# Shaping a minibinder against thioredoxin

The target is a thioredoxin from Eubacteriales, a small protein that reduces disulfides in other proteins. The site combines an exposed tryptophan, neighbouring loops and a short helix bearing both acidic and basic side chains.

Target sequence: MVKKINSSEFEQVKNNKAIIVDFSAEWCGPCKMLAPVMEQLSDEITDVEFYNIDVDENPDLAREYRIMNIPAVIAIKGGQVAGQQIGLVSKDDMKGFIDGVF

Starting binder, 89 residues: QYYGNYFTLYFIYLFHDGKKKYPNNYRAYRRFGRRELRRFRRMIEEAVREGKLSPEEAENLYNSYRHLKRRYRKYLREMRRRLRRRRRQ

Computed backbone of the complex, before any changes:
Amino acid sequence: MVKKINSSEFEQVKNNKAIIVDFSAEWCGPCKMLAPVMEQLSDEITDVEFYNIDVDENPDLAREYRIMNIPAVIAIKGGQVAGQQIGLVSKDDMKGFIDGVF
Amino acid sequence: QYYGNYFTLYFIYLFHDGKKKYPNNYRAYRRFGRRELRRFRRMIEEAVREGKLSPEEAENLYNSYRHLKRRYRKYLREMRRRLRRRRRQ
């Protein structure tokens, strides 16, 4: 399950062992296409926490991670950025990214 | 040429900075927002006129413009309400 969170909630989880954060927006067509892929992977990869952050609602946080295109999936390992995947990709490519960073 | 998410995010961040610059000055924020929305619309129109956008890219940018416009108008209403409430106190 991908949990939609705000900046305050992100502060509570950002230092967890393994998290994936999907930065998105309601106006973003490719983000809508990626969302079901992320939900499927969240059910298959149970040792990683999956989050979604809306850039309209959380612009300071999005800017902190230098998000200049969406969808943007950021992998964070113990509070450190471990990698990023920018743009719409297949489920297989996204799984490969997640497996490669964790 | 892709004008999509980059321009939209640029304006999202710009409007957020505008809120920080004019947190209690309704007229200044309104003037700022009207100017920047006009600039965004002109940028889209020019790119369309120059043939730099696919039909899908153009539609996406116009949708983004309308989205920002709606959020700007909502924020203005909220600011006006907040400032009127403070005056009554």
């Amino acid at each position: 399950m991908v949990k939609k969170i705000n900046s305050s909630e992100f502060e509570q989880v950002k230092n967890n062992k393994a998290i994936i954060v999907d930065f998105s927006a309601e106006w973003c067509g490719p983000c809508k296409m990626l969302a079901p892929v992320m939900e499927q992977l969240s059910d298959e990869i149970t040792d990683v926490e999956f989050y979604n952050i809306d850039v309209d609602e959380n612009p300071d946080l999005a800017r902190e991670y230098r998000i200049m295109n969406i969808p943007a999936v950021i992998a964070i390992k113990g509070g450190q950025v471990a990698g990023q995947q920018i743009g719409l990709v297949s489920k297989d490519d996204m799984k490969g990214f997640i497996d490669g960073v964790f | 040429q892709y004008y999509g998410n980059y321009f939209t995010l640029y304006f999202i961040y710009l409007f957020h900075d505008g809120k920080k610059k004019y947190p209690n000055n309704y007229r200044a924020y309104r003037r700022f927002g009207r100017r920047e929305l006009r600039r965004f619309r002109r940028m889209i129109e020019e790119a369309v006129r120059e043939g730099k956008l696919s039909p899908e890219e153009a539609e996406n940018l116009y949708n983004s413009y309308r989205h920002l416009k709606r959020r700007y108008r909502k924020y203005l209403r909220e600011m006006r309400r907040r400032l009127r409430r403070r005056r009554r106190q």

All structures and shifts in binding here come from computation, not experiment. Each candidate is compared with the reference, the best design so far, and its replacements carry forward only if it becomes the new reference.

## Helices 1 and 3 and the N-terminal loop

The first candidate makes N60Q and R71F in binder helix 3. Asn60 has no steady target contact, while Arg71 rests against target Asp56 and hydrogen-bonds to its backbone. By the model, this candidate is less likely to bind. Gln60 finds no steady partner, and Phe71 still meets Asp56 but cannot donate the hydrogen bond, a possible cause.

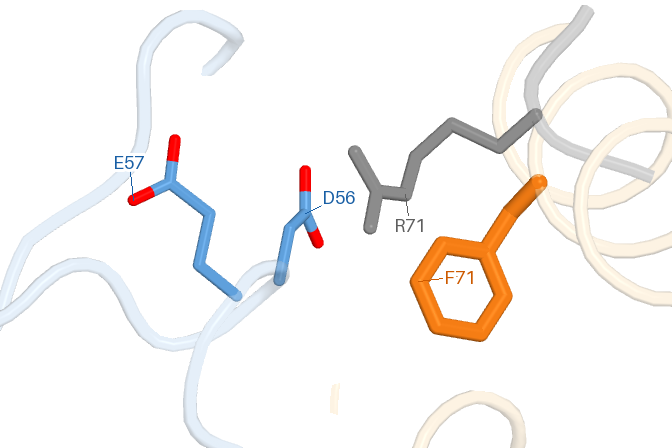
R71F beside target Asp56 and Glu57, with the old side chain gray, the new one orange and target residues blue. Here and below, any dashes link polar atoms that lie close in one sampled model; only those that persist from model to model count as bonds in the text.

Next come H16R and S64T. Binder His16 lies against target Pro59 and hydrogen-bonds to target Asp60, while binder Ser64 grazes target Trp27. Predicted binding becomes far less likely. No reliable complex emerges to inspect, though arginine may be too long here or repelled by target Arg63.

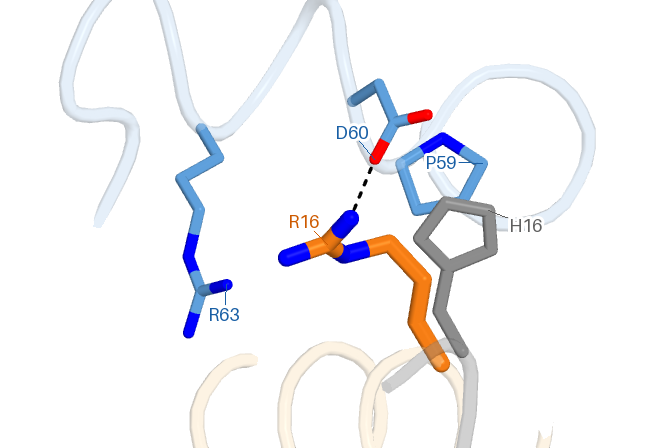
H16R near target Pro59, Asp60 and Arg63.

L9F and R71K change the leucine nestled against target Val55, Met68 and Asn69, and the arginine bonded to target Asp56. The model finds binding about as likely as before. Phe9 additionally reaches target Ile67 and Ile70, while Lys71 loses the backbone hydrogen bond, so gain and loss may cancel.

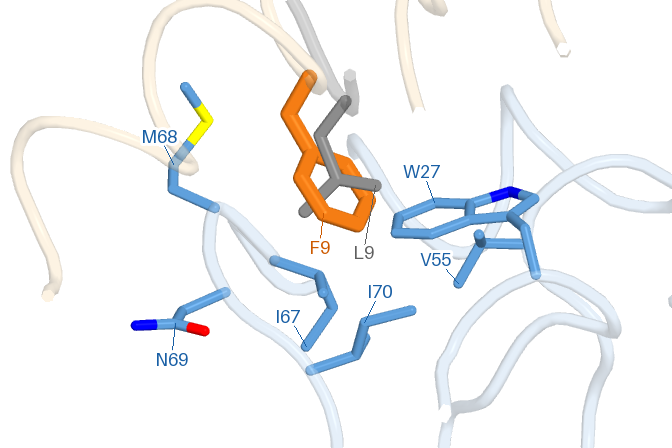
L9F among target Val55, Ile67, Met68, Asn69 and Ile70.

L9Y replaces the same leucine, this time with N5H. Asn5, in the binder's N-terminal loop, touches target Trp27 and hydrogen-bonds to target Asn69 and the Ile70 backbone. This pair is far less likely to bind, by the model. Its placement is uncertain, but histidine might disrupt those bonds, or tyrosine might bury an unpaired hydroxyl.

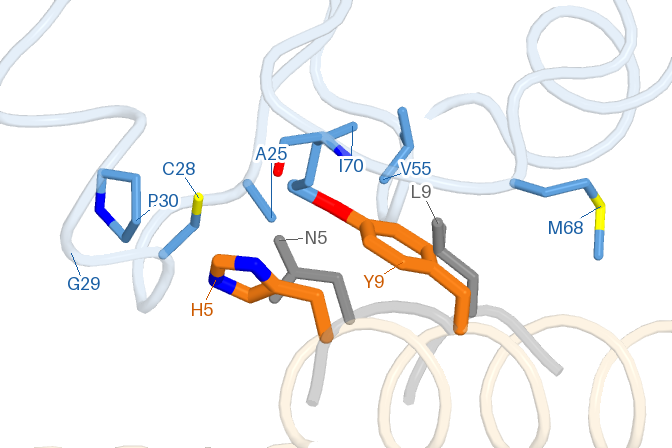
L9Y and N5H with target Cys28, Val55, Met68 and Ile70.

T8I and I12K alter two helix 1 residues that lean on target Trp27. The computed chance of binding falls sharply. There is no dependable structure, although a charge in place of a hydrophobic contact is a plausible cost.

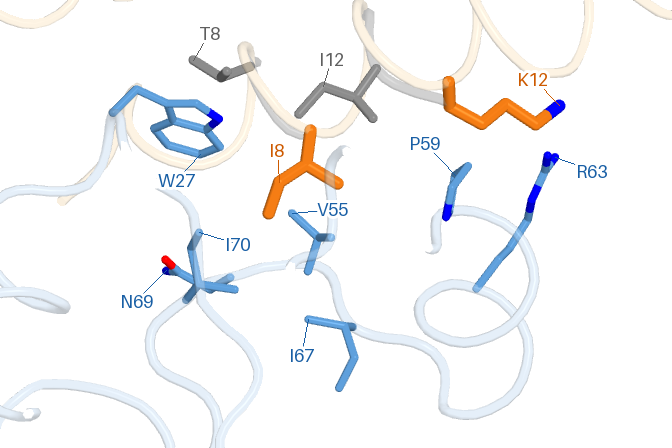
I12K and T8I, overlaid on the reference pose, near target Trp27, Val55 and Pro59.

N5S and H16A replace the asparagine bonded to target Asn69 and Ile70 and the histidine bonded to target Asp60. The model makes this candidate far more likely to bind, and it becomes the reference. Ser5 keeps both hydrogen bonds with a shorter side chain, and Ala16 touches only target Pro59. Binder Ser64 now settles against target Trp27, and binder His67 against target Glu26. Smaller side chains may let the binder seat more closely, though neither replacement can be credited alone.

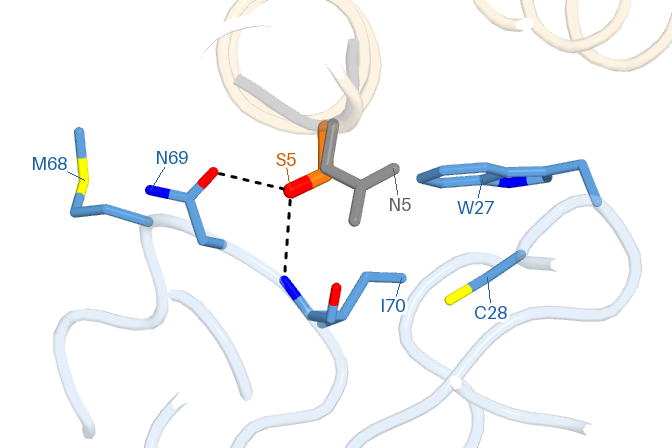
N5S beside target Trp27, Asn69 and Ile70.

A16R and D17E change that alanine on target Pro59 and the aspartate salt-bridged to target Arg63. Binding is predicted to be much less likely. The model offers no trustworthy arrangement, as with the earlier Arg16 candidate, which suggests arginine fits poorly here without clearing the longer glutamate.

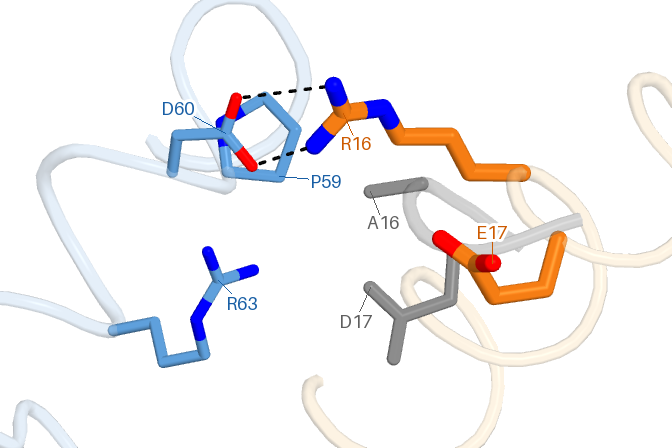
A16R and D17E facing target Pro59, Asp60 and Arg63.

## Around target Trp27

In helix 3, N60Q is paired with H67N. Binder Asn60 lacks a steady partner, while His67 touches target Glu26 and Trp27 and hydrogen-bonds to target Asp56. This candidate is more likely to bind, by the model, and becomes the reference. Gln60 reaches Trp27 and bonds to the target's Gly29 backbone, while Asn67 keeps the Trp27 contact and the Asp56 bond. Glutamine's reach may help, but it made no such contacts alongside R71F, so context seems to matter.

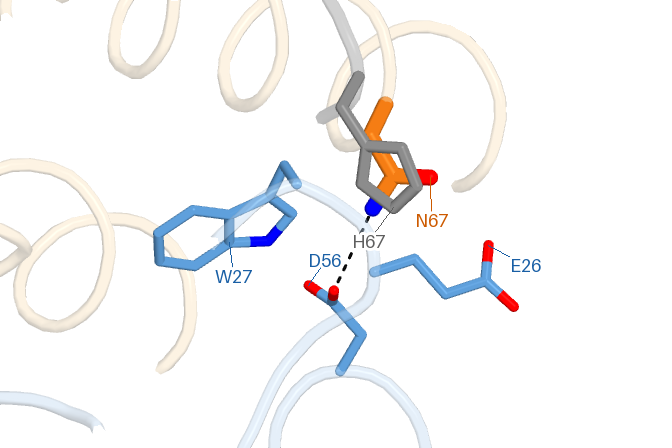
H67N beside target Glu26, Trp27 and Asp56.

K19R and S64G replace a lysine with no lasting target contact and the serine against target Trp27. The modelled likelihood of binding is essentially unchanged. Arg19 only brushes target Pro59, and Gly64 hardly meets Trp27, suggesting that neither original side chain is essential.

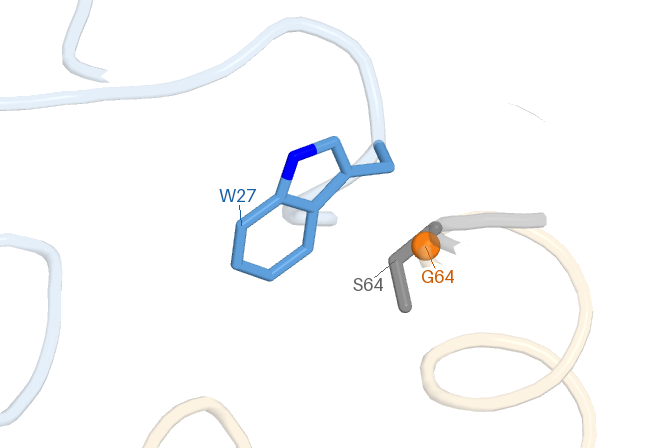
S64G next to target Trp27.

Another candidate combines S64G with N67W. Both old residues touch target Trp27, and Asn67 also bonds to target Asp56. The model rates binding far less likely. Trp67 keeps an Asp56 bond and adds contact with target Glu26, but binder Gln60 leaves Trp27 and binder Ser5 loses its backbone bond to target Asn69. Since S64G was tolerated with K19R, the bulky indole is the likelier cause.

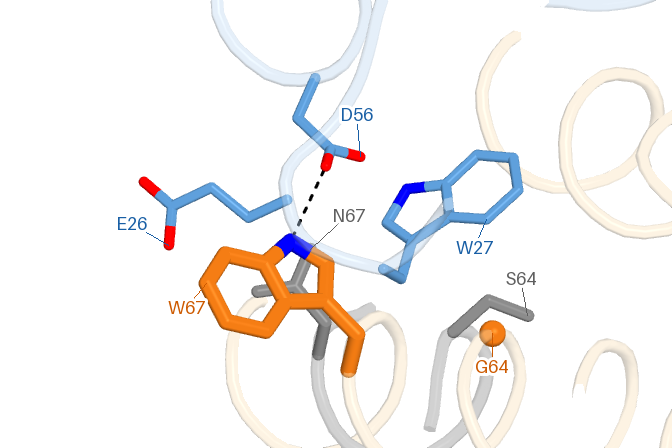
N67W and S64G with target Glu26, Trp27 and Asp56.

S5V and Q60L replace the serine bonded to target Asn69 and Ile70 and the glutamine bonded to target Gly29. The result is much less likely to bind in the prediction. Both new side chains still touch target Trp27, but those hydrogen bonds vanish, and hydrophobic contact apparently cannot compensate.

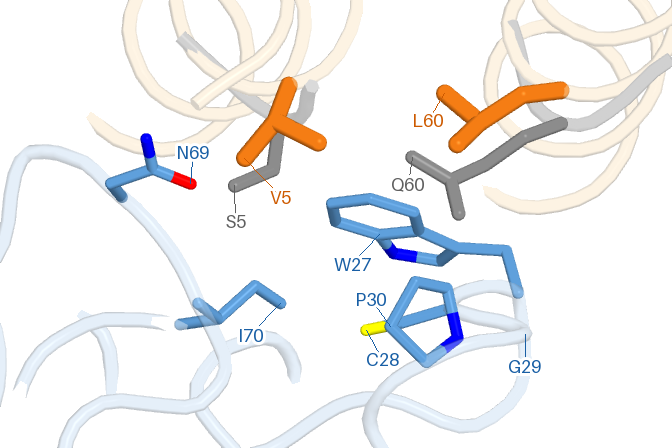
S5V and Q60L with target Trp27, Gly29, Asn69 and Ile70.

## The target's Met68 loop and Pro59 helix

Y6Q and K20L change the tyrosine resting on target Met68 and the lysine salt-bridged to target Asp60, close to the like charge of target Arg63. Computed binding is far less likely. No convincing complex forms, perhaps because aromatic packing and a charge pair disappear together.

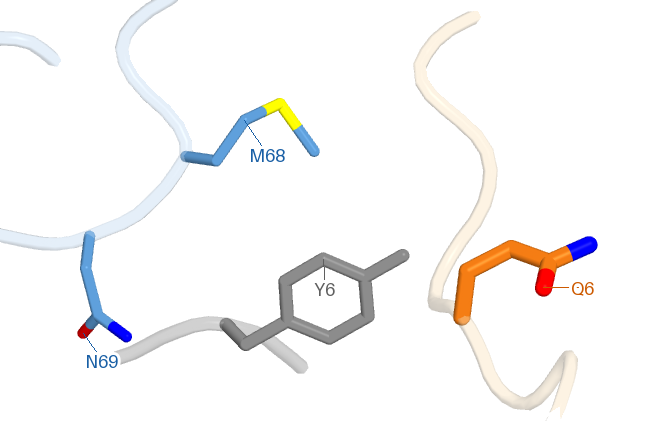
Y6Q, overlaid on the reference pose, near target Met68 and Asn69.

S5Y and I12Y replace the serine bonded to target Asn69 and Ile70 and the isoleucine that now touches target Pro59. By the model, the chance of binding drops steeply. The binder has no clear placement, and two large rings could well crowd the interface.

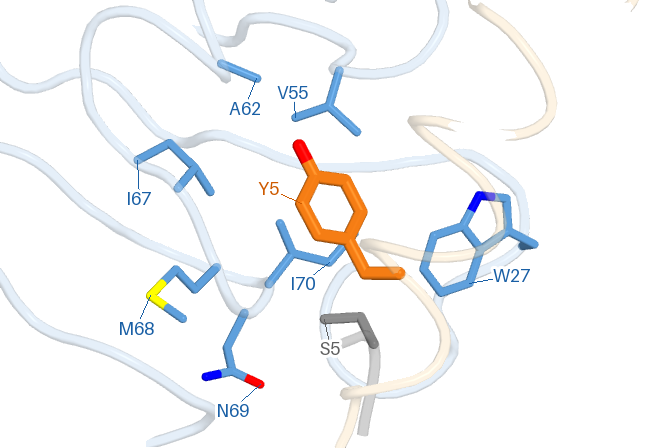
S5Y among target Trp27, Met68, Asn69 and Ile70.

A16D and Q60N alter the alanine on target Pro59 and the glutamine reaching target Trp27 and Gly29. The model judges this candidate far less likely to bind. Asp16 gains a salt bridge to target Arg63 but sits near the negative target Asp60, while the shorter binder Asn60 loses the Gly29 bond. Repulsion, lost reach or both could outweigh the new bridge.

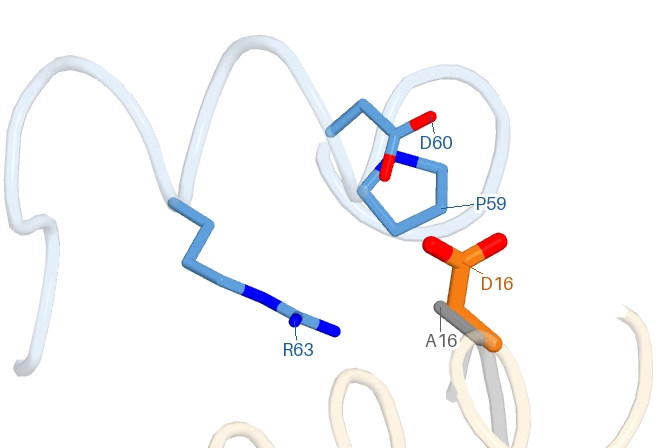
A16D beside target Pro59, Asp60 and Arg63.

L9W and Y13I change the core of helix 1's contact face. Leu9 touches target Val55 and Ile67 through Asn69, while Tyr13 covers target Pro59, Ala62 and Arg63 and bonds to the Ile67 backbone. Binding is much less likely, according to the model. No reliable pose results; tryptophan may be oversized, and isoleucine cannot supply tyrosine's hydrogen bond.

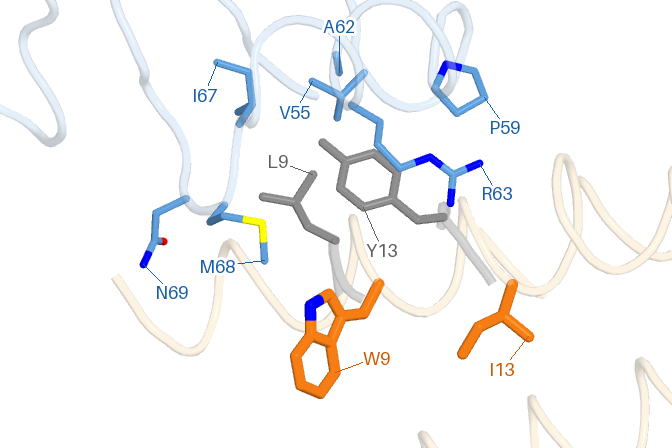
L9W and Y13I, overlaid on the reference pose, with target Val55, Pro59, Arg63 and Ile67.

L9M and S64G replace that same leucine and the serine on target Trp27. This candidate, too, is predicted to be far less likely to bind. With no dependable structure, contacts cannot explain the drop, though methionine and glycine both add flexibility.

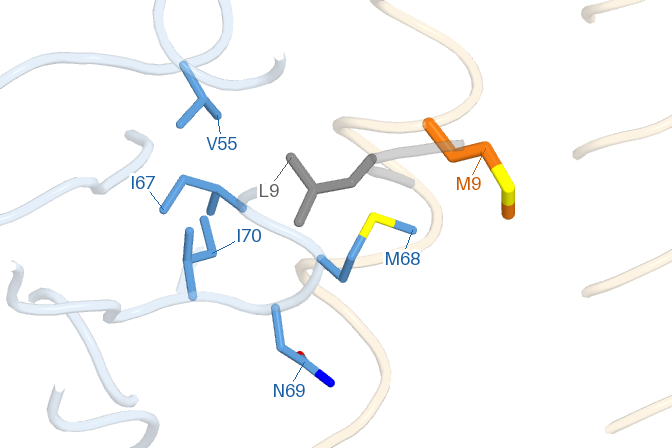
L9M, overlaid on the reference pose, near target Val55, Ile67, Met68 and Asn69.

Y3L and D17A change a loop tyrosine without steady target contact and the aspartate paired with target Arg63. The modelled likelihood of binding falls a long way. The complex is unresolved; losing the salt bridge is a reasonable explanation, though Tyr3 might support the binder's own structure.

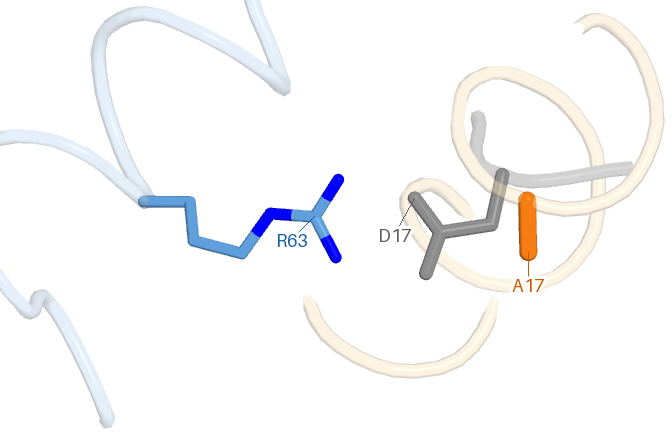
D17A, overlaid on the reference pose, opposite target Arg63.

## The whole interface

The best design carries N5S, H16A, N60Q and H67N. By the model, it is far more likely to bind than the start, and its interface is confidently predicted.

Final sequence: QYYGSYFTLYFIYLFADGKKKYPNNYRAYRRFGRRELRRFRRMIEEAVREGKLSPEEAEQLYNSYRNLKRRYRKYLREMRRRLRRRRRQ

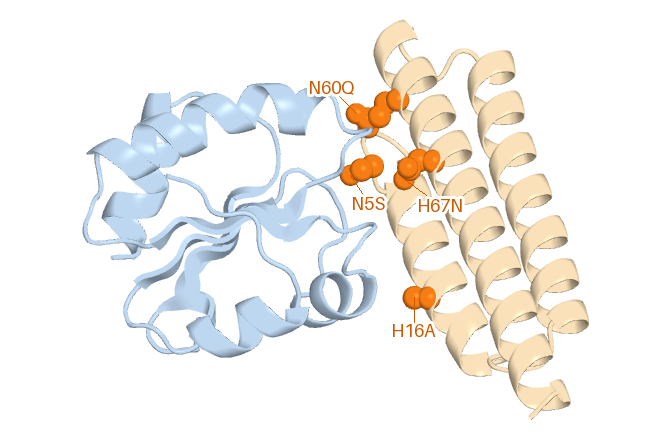
The final complex, with the target pale blue, the binder pale orange and side chains that differ from the start as orange spheres.

Because replacements came in pairs, preferences at single positions are inferences. The predictions favor small residues at binder positions 5 and 16: a serine that hydrogen-bonds to target Asn69 and Ile70, and an alanine against target Pro59. Between them, binder Tyr6, Thr8, Leu9, Ile12 and Tyr13 supply the packing, with phenylalanine apparently tolerated at 9. Binder Asp17 and Lys20 complement the charges of target Arg63 and Asp60.

On helix 3, the predictions favor Gln60 and Asn67, polar side chains that touch target Trp27 while bonding to target Gly29 and Asp56, with binder Ser64 and Arg71 alongside. They disfavor rings or a purely hydrophobic side chain at 5, charge at 12 or 16, tryptophan at 9 or 67, and removal of either salt bridge.